Student: The target is a fish protein of the LC3 family, microtubule-associated proteins 1A/1B light chain 3C-like, from Atherinomorphae.

Target sequence: MAPFEKSMEMTPFKQRKCLATRKDEVCNIRSKFPNKLPVIVERYIREKTLPLLDKTKFLVPSELTLGQFLCLLRNKIALDQTQTLFLLVAERSMSCMSSSMGEIYSRFRDADGFLYITYASQEVFGAPRPAGRPPR

Starting minibinder: SEEEKDEIYEEILRVADKIADIAEEKGIMTEKQANAFFYRIYILANGDKELLEILKEILEKLEQ

Modelled complex:
Amino acid sequence: MAPFEKSMEMTPFKQRKCLATRKDEVCNIRSKFPNKLPVIVERYIREKTLPLLDKTKFLVPSELTLGQFLCLLRNKIALDQTQTLFLLVAERSMSCMSSSMGEIYSRFRDADGFLYITYASQEVFGAPRPAGRPPR
Amino acid sequence: SEEEKDEIYEEILRVADKIADIAEEKGIMTEKQANAFFYRIYILANGDKELLEILKEILEKLEQ
């Protein structure tokens, strides 16, 4: 059961739920919480050291900055100050820590209406980015 | 279940908003304190039924 459970727990949100369901969930969230952004946060599939979050779906205030959201995630994972947490937006999108989550949502939300964010302990190797490092 | 955790998470945020609003209205908290309280709950929020039950008890006492 443990290997099967690990596989099911690591199954990406898009693979666990069909498009129609995901759109319905966004519509429901936007109705109940018009001032919050529906965000899916998942651990990078190849991550070895960071724990899984105990939830995937987050309601994020639009005025929160990416940097503030990073701090929130660090607290939820209980990382100490020496552990590094990287956020990936839209696979390989640039991340600017001073950008608001509302700005990021409008630019990078998925067609289903969710914003997808992946977290990892290291910059992802082999990613198709021209610079190969995060923006300053 | 995942759906149950999501419902609990949403309810935690809703109840925390109500607590903050009522506490501010009654003068128990300043605006700054109410915002800090909500943000603290926002950080802690997940599918935890125990947290939700605690918040519901606080809200019930505030509404009396």

What does the site look like?

Tutor: The target offers nonpolar side chains, including F33, L59, P61, L64 and L72, among basic ones such as R16, K32, K36, K55, K57 and K76. The binder meets them with its first two helices and the loop that follows. The structures and binding effects here may be plausible, but all are computed rather than measured.

Student: Each candidate makes one swap in the binder and is compared with the working design, the best so far. What happens with L13Y? In helix 1, L13 rests against the target's L59.

Tutor: Predicted binding is reduced, and the binder has no reliable placement. Tyrosine's larger ring and polar hydroxyl may fit poorly where leucine sits.

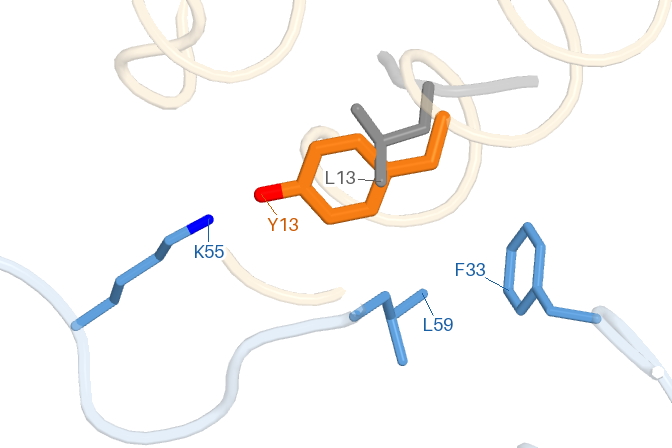
L13Y near the target's F33, K55 and L59, with the old side chain gray, the new one orange and target residues blue. In every panel, a dashed line is a polar contact in that particular model; the text counts only contacts that most of the models share.

Student: And F38L? F38 is in helix 2 and makes no lasting contact with the target.

Tutor: Computed binding goes up sharply, and F38L enters the working design. Leucine makes no lasting contact either, but the binder's L13 and Y42 now reach the target's K36, while Y42 leaves L59. The smaller side chain may let the helices settle differently.

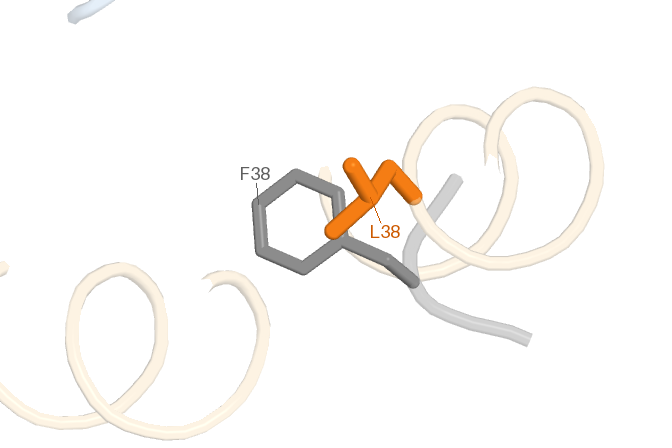
F38L, with no target residue close enough to be drawn.

Student: E10, in helix 1, forms a salt bridge with the target's K32 and leans on F33. What does E10R do?

Tutor: It is predicted to be very damaging, and no dependable pose emerges. Reversing the charge probably turns attraction to K32 into repulsion.

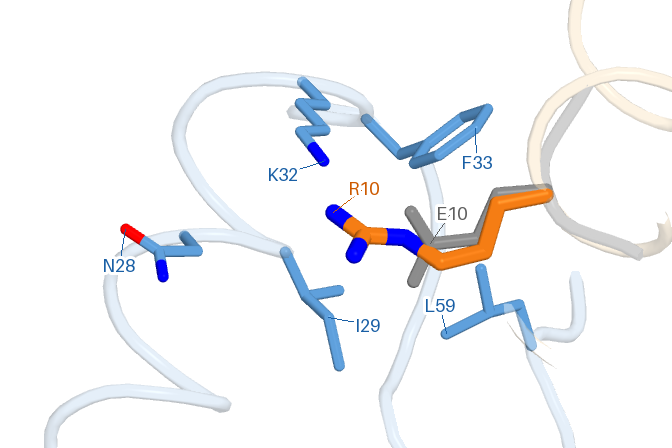
E10R laid onto the working design's pose, near the target's K32 and F33.

Student: Near the start of that helix, E2 pairs with the target's R16. How does E2D fare?

Tutor: Predicted binding is essentially unchanged, so E2 stays. The shorter aspartate has no consistent partner, which suggests this salt bridge contributes little.

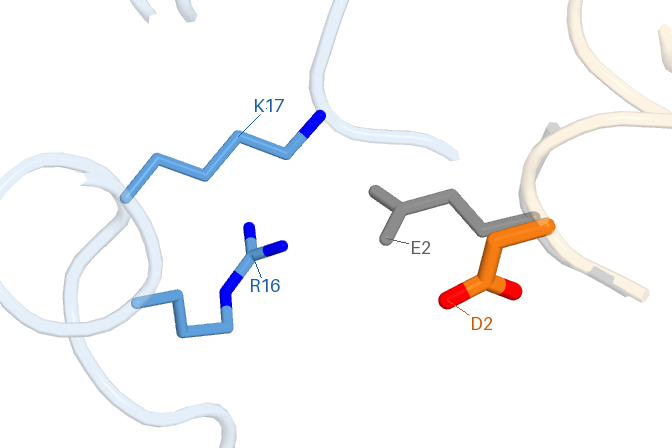
E2D beside the target's R16 and K17.

Student: What about D17L? D17, further along helix 1, makes a salt bridge with the target's K36.

Tutor: That is expected to hurt badly, and the binder's position becomes uncertain. Leucine cannot pair with lysine, and it puts a greasy group where a charge seems better suited.

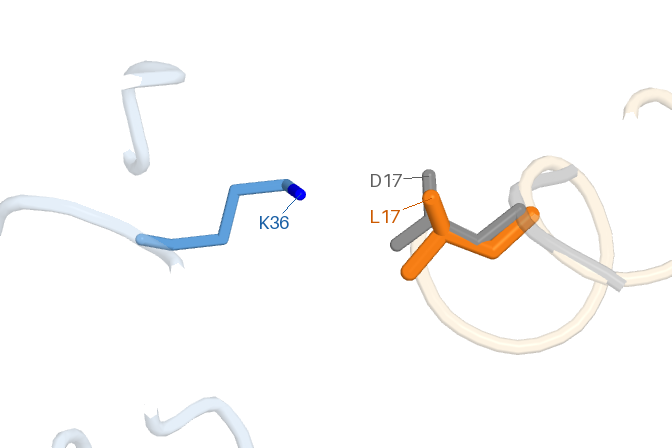
D17L beside the target's K36.

Student: R14, also in helix 1, lies against the target's F33. What comes of R14K?

Tutor: The swap is predicted to be tolerated, with no real gain, so arginine remains. Lysine also touches F33, presumably through a similar stretch of hydrocarbon.

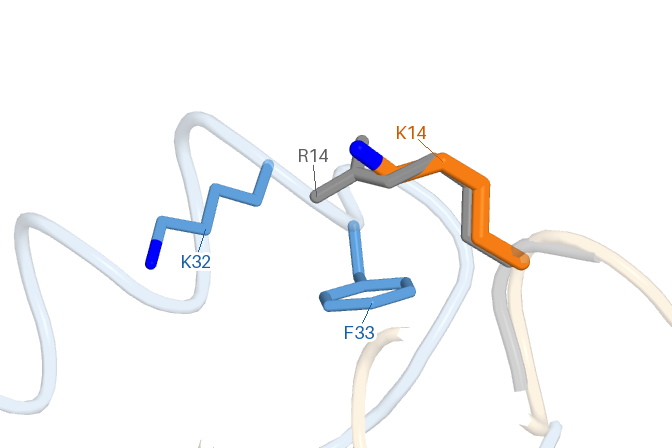
R14K near the target's K32 and F33.

Student: Back to D17 and its salt bridge with the target's K36. What about D17E?

Tutor: Computed binding goes down. Glutamate keeps the bridge, but the binder's L13 and Y42 lose their contacts with K36. The extra length may hold that lysine in a less useful position. Taken with D17L, this suggests both charge and reach matter here.

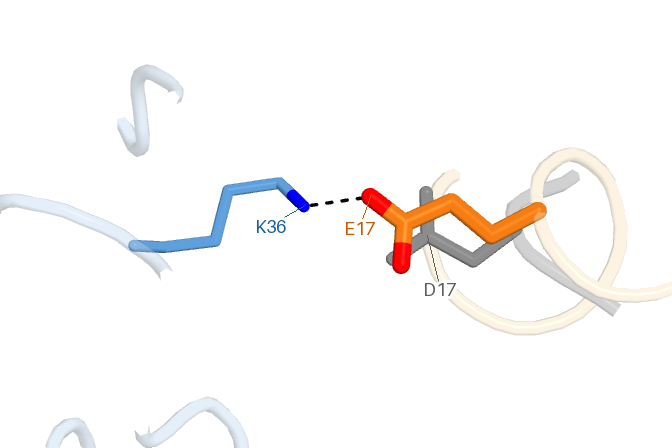
D17E beside the target's K36.

Student: In helix 2, I43 touches the target's L72 and N75, and its backbone hydrogen-bonds to K76. What does I43E do?

Tutor: It leaves predicted binding about level and is not adopted. Glutamate keeps the L72 contact and the backbone bond, and adds a hydrogen bond to N75. Elsewhere, the binder's K5 pairs with the target's D54. The polar gains may offset the loss of a nonpolar side chain.

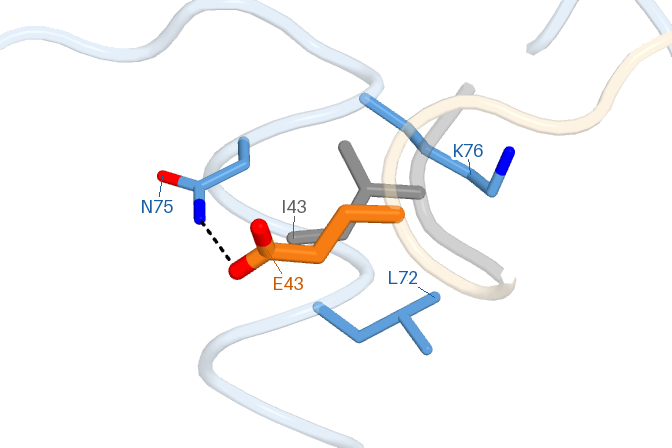
I43E among the target's L72, N75 and K76.

Student: S1, at the binder's N terminus, has no regular partner on the target. How about S1H?

Tutor: It is expected to hurt. Histidine finds no regular partner either, so the contacts do not explain this. Serine is good at capping the start of a helix, which might be relevant.

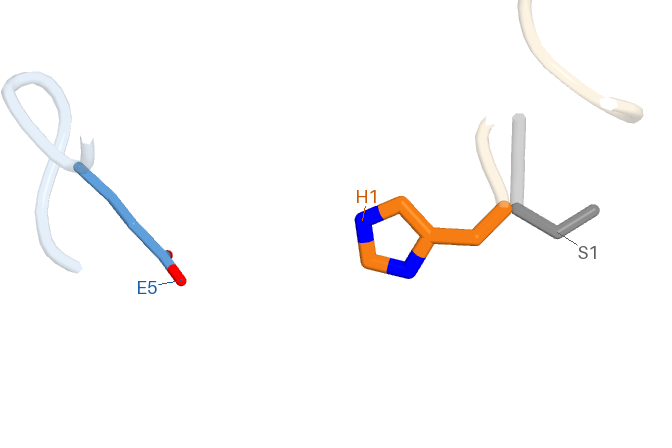
S1H near the target's E5.

Student: Y39, in helix 2, lies against the target's L64 and Q68 and hydrogen-bonds to the Q68 backbone. What happens with Y39Q?

Tutor: Predicted binding is reduced. Glutamine only grazes those residues. It can form hydrogen bonds, but it probably cannot cover this surface as a broad ring does.

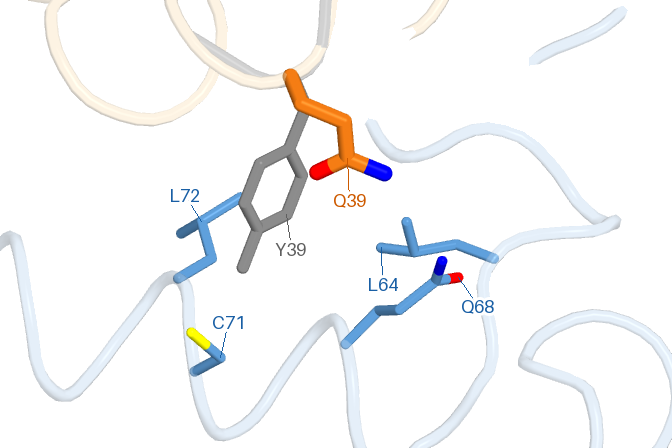
Y39Q near the target's L64, Q68 and L72.

Student: What if R14, resting on the target's F33, is swapped as R14H?

Tutor: Computed binding holds about steady, and R14 stays. Histidine touches F33 too. Since arginine, lysine and the mostly neutral histidine all serve, neither an exact shape nor a full positive charge seems necessary.

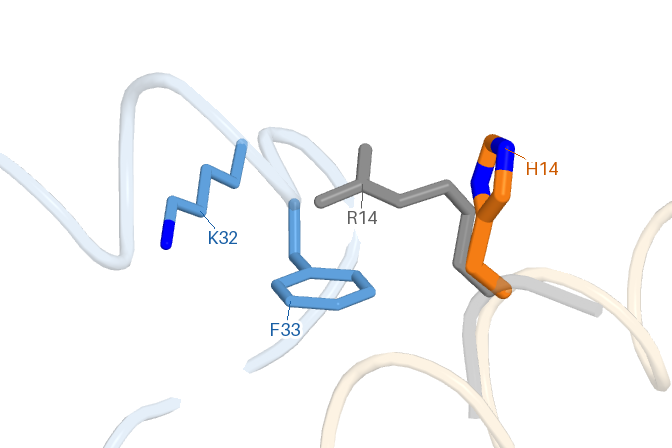
R14H near the target's K32 and F33.

Student: In the working design, L13 contacts the target's K36 as well as L59. What does L13K do?

Tutor: It is predicted to be severely damaging, with no trustworthy arrangement of the complex. Lysine would bring a positive charge into a nonpolar contact beside K36. Together with tyrosine, it points to a need for a compact hydrophobic side chain.

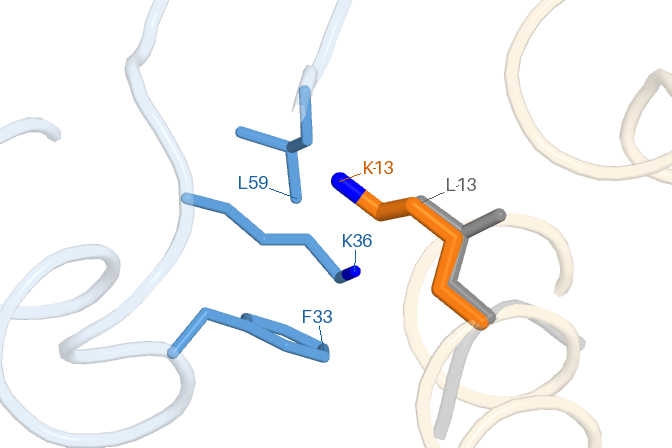
L13K laid onto the working design's pose, near the target's F33, K36 and L59.

Student: D6, in helix 1, forms a salt bridge with the target's K57. How does D6E compare?

Tutor: Computed binding goes down. The K57 bridge survives, while the binder's E2 loses its link to R16. That loss cost little with E2D, so a likelier reason is that the longer side chain nudges the helix out of its preferred position.

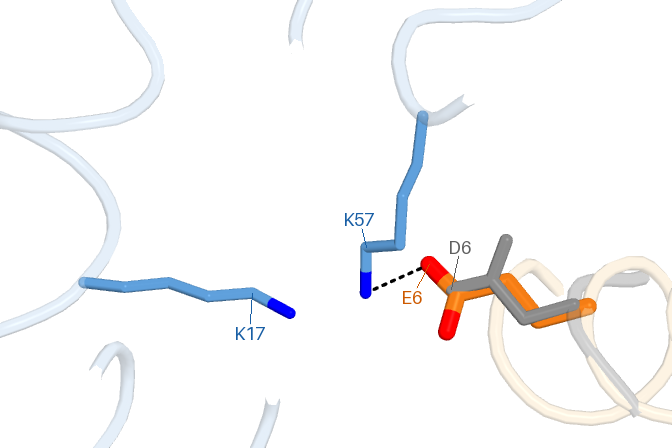
D6E near the target's K17 and K57.

Student: And D6V, at that same partner of the target's K57?

Tutor: This is expected to hurt greatly, and the binder cannot be placed with confidence. Valine offers no charge to K57 and is a mediocre helix former. The position appears to want an acid, preferably a short one.

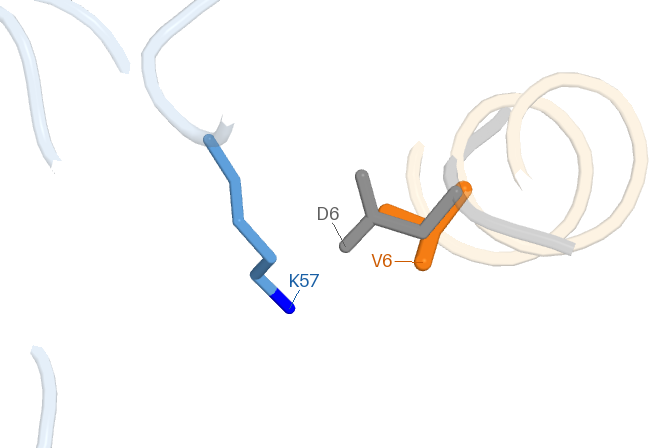
D6V laid onto the working design's pose, beside the target's K57.

Student: K5, in helix 1, only brushes the target's D54 in the working design. What about K5E?

Tutor: Predicted binding is improved, so K5E joins F38L in the working design. Glutamate makes no lasting target contact, so no new bond accounts for it. A more negative binder may suit this largely basic site, and an acid near a helix's N terminus can stabilize the helix.

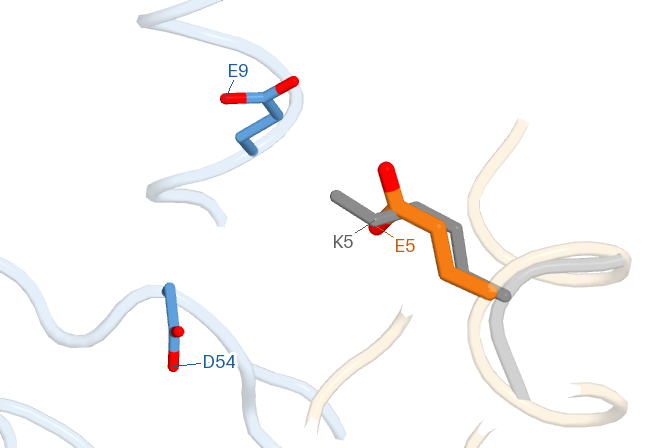
K5E near the target's E9 and D54.

Student: L38 has no persistent contact with the target. What does L38F do now that E5 is present?

Tutor: Computed binding goes down steeply, so leucine stays. The phenylalanine touches the target's K36, and the binder's Y42 trades its hydrogen bond to K36 for contacts with L59. The binder's Y39 also stops resting against Q68. This largely mirrors F38L, suggesting that the ring at 38 disturbs how its neighbors meet the target.

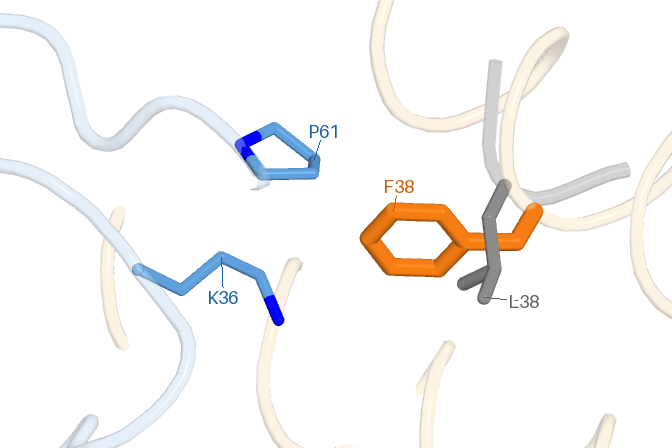
L38F near the target's K36 and P61.

Student: L51 sits in helix 3, without any sustained target contact. How does L51A fare?

Tutor: It is predicted to be advantageous and is carried forward with F38L and K5E. Alanine makes no sustained contact either, yet the interface shifts. Naming the binder's residue first, E2 gains K17, L13 gains F33 and Y39 gains P61. Meanwhile Y9 leaves F58, D17 loses its bridge to K36, and Y39 loses its bond to the Q68 backbone. The smaller side chain may change how the helices fit together, though the contacts do not show which shift matters.

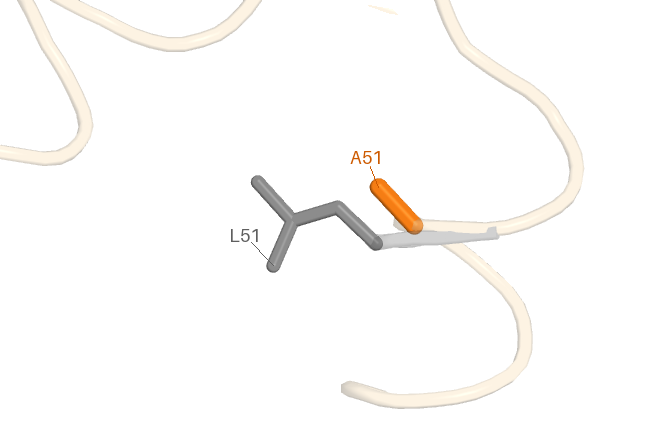
L51A, with no target residue near enough to appear.

Student: Y39 now lies across the target's P61, E63 and L64, with a hydrogen bond to E63. What happens with Y39V?

Tutor: Predicted binding is greatly reduced. Valine keeps only the L64 contact. The binder's Y42 also loses P61, and its E2 comes close to the target's similarly charged E25, although its Y9 gains a hydrogen bond to K55. As with glutamine, a smaller side chain seems unable to span this patch.

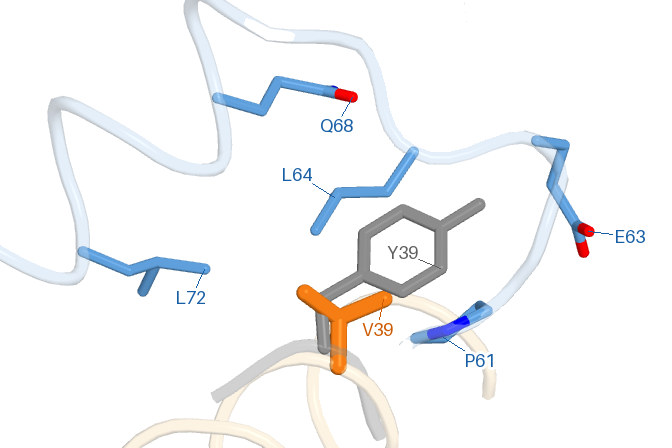
Y39V near the target's P61, E63 and L64.

Student: In helix 1, Y9 rests against the target's K55 and L59 and hydrogen-bonds to the L59 backbone. What about Y9R?

Tutor: It is expected to hurt. Arginine gives up those contacts and sits near the positive K55 and K57. The binder's E2 gains a salt bridge to K57, and its I43 a backbone hydrogen bond to K55, but these apparently cannot make up for the repulsion and the lost ring.

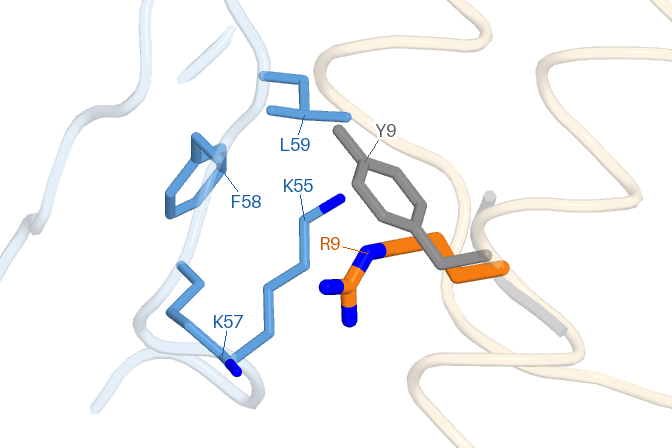
Y9R among the target's K55, K57, F58 and L59.

Student: Which design comes out best overall?

Tutor: The one carrying K5E, F38L and L51A. Its predicted binding is greatly improved over the start, and its interface is modelled with confidence. None of the three new side chains makes a lasting target contact, so their effects are probably indirect.

Final sequence: SEEEEDEIYEEILRVADKIADIAEEKGIMTEKQANAFLYRIYILANGDKEALEILKEILEKLEQ

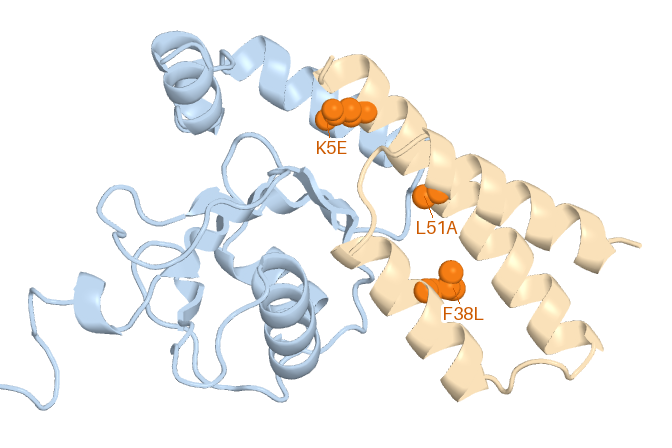
The final complex, with the target pale blue, the binder pale orange and the side chains that differ from the start shown as orange spheres.

Student: So what does this target want from a binder?

Tutor: The predictions favor nonpolar contacts flanked by acids that meet the target's lysines. In helix 1, they favor a short acid at 6 for K57, an acid at 10 for K32, tyrosine at 9 against K55 and L59, and leucine at 13 against F33 and L59. Aspartate is preferred at 17, although its bridge to K36 is absent from the final model.

In helix 2, they favor tyrosine at 39, spanning the target's P61, E63 and L64. The binder's Y42, I43 and L44 extend the contact over L59, F69 and L72, and its following loop hydrogen-bonds to D54, K55 and K76. Of that stretch, only 43 is varied, and it accepts glutamate in an earlier working design. Positions 2 and 14 also allow some latitude. Away from direct contact, the predictions prefer serine at 1, glutamate at 5, leucine at 38 and alanine at 51.

They argue against positive charge at 9, 10 or 13, a bulky ring at 13 or 38, and a smaller side chain at 39. At 6 and 17, they disfavor both nonpolar replacements and the longer acid, so keeping a salt bridge is not enough to keep the predicted binding.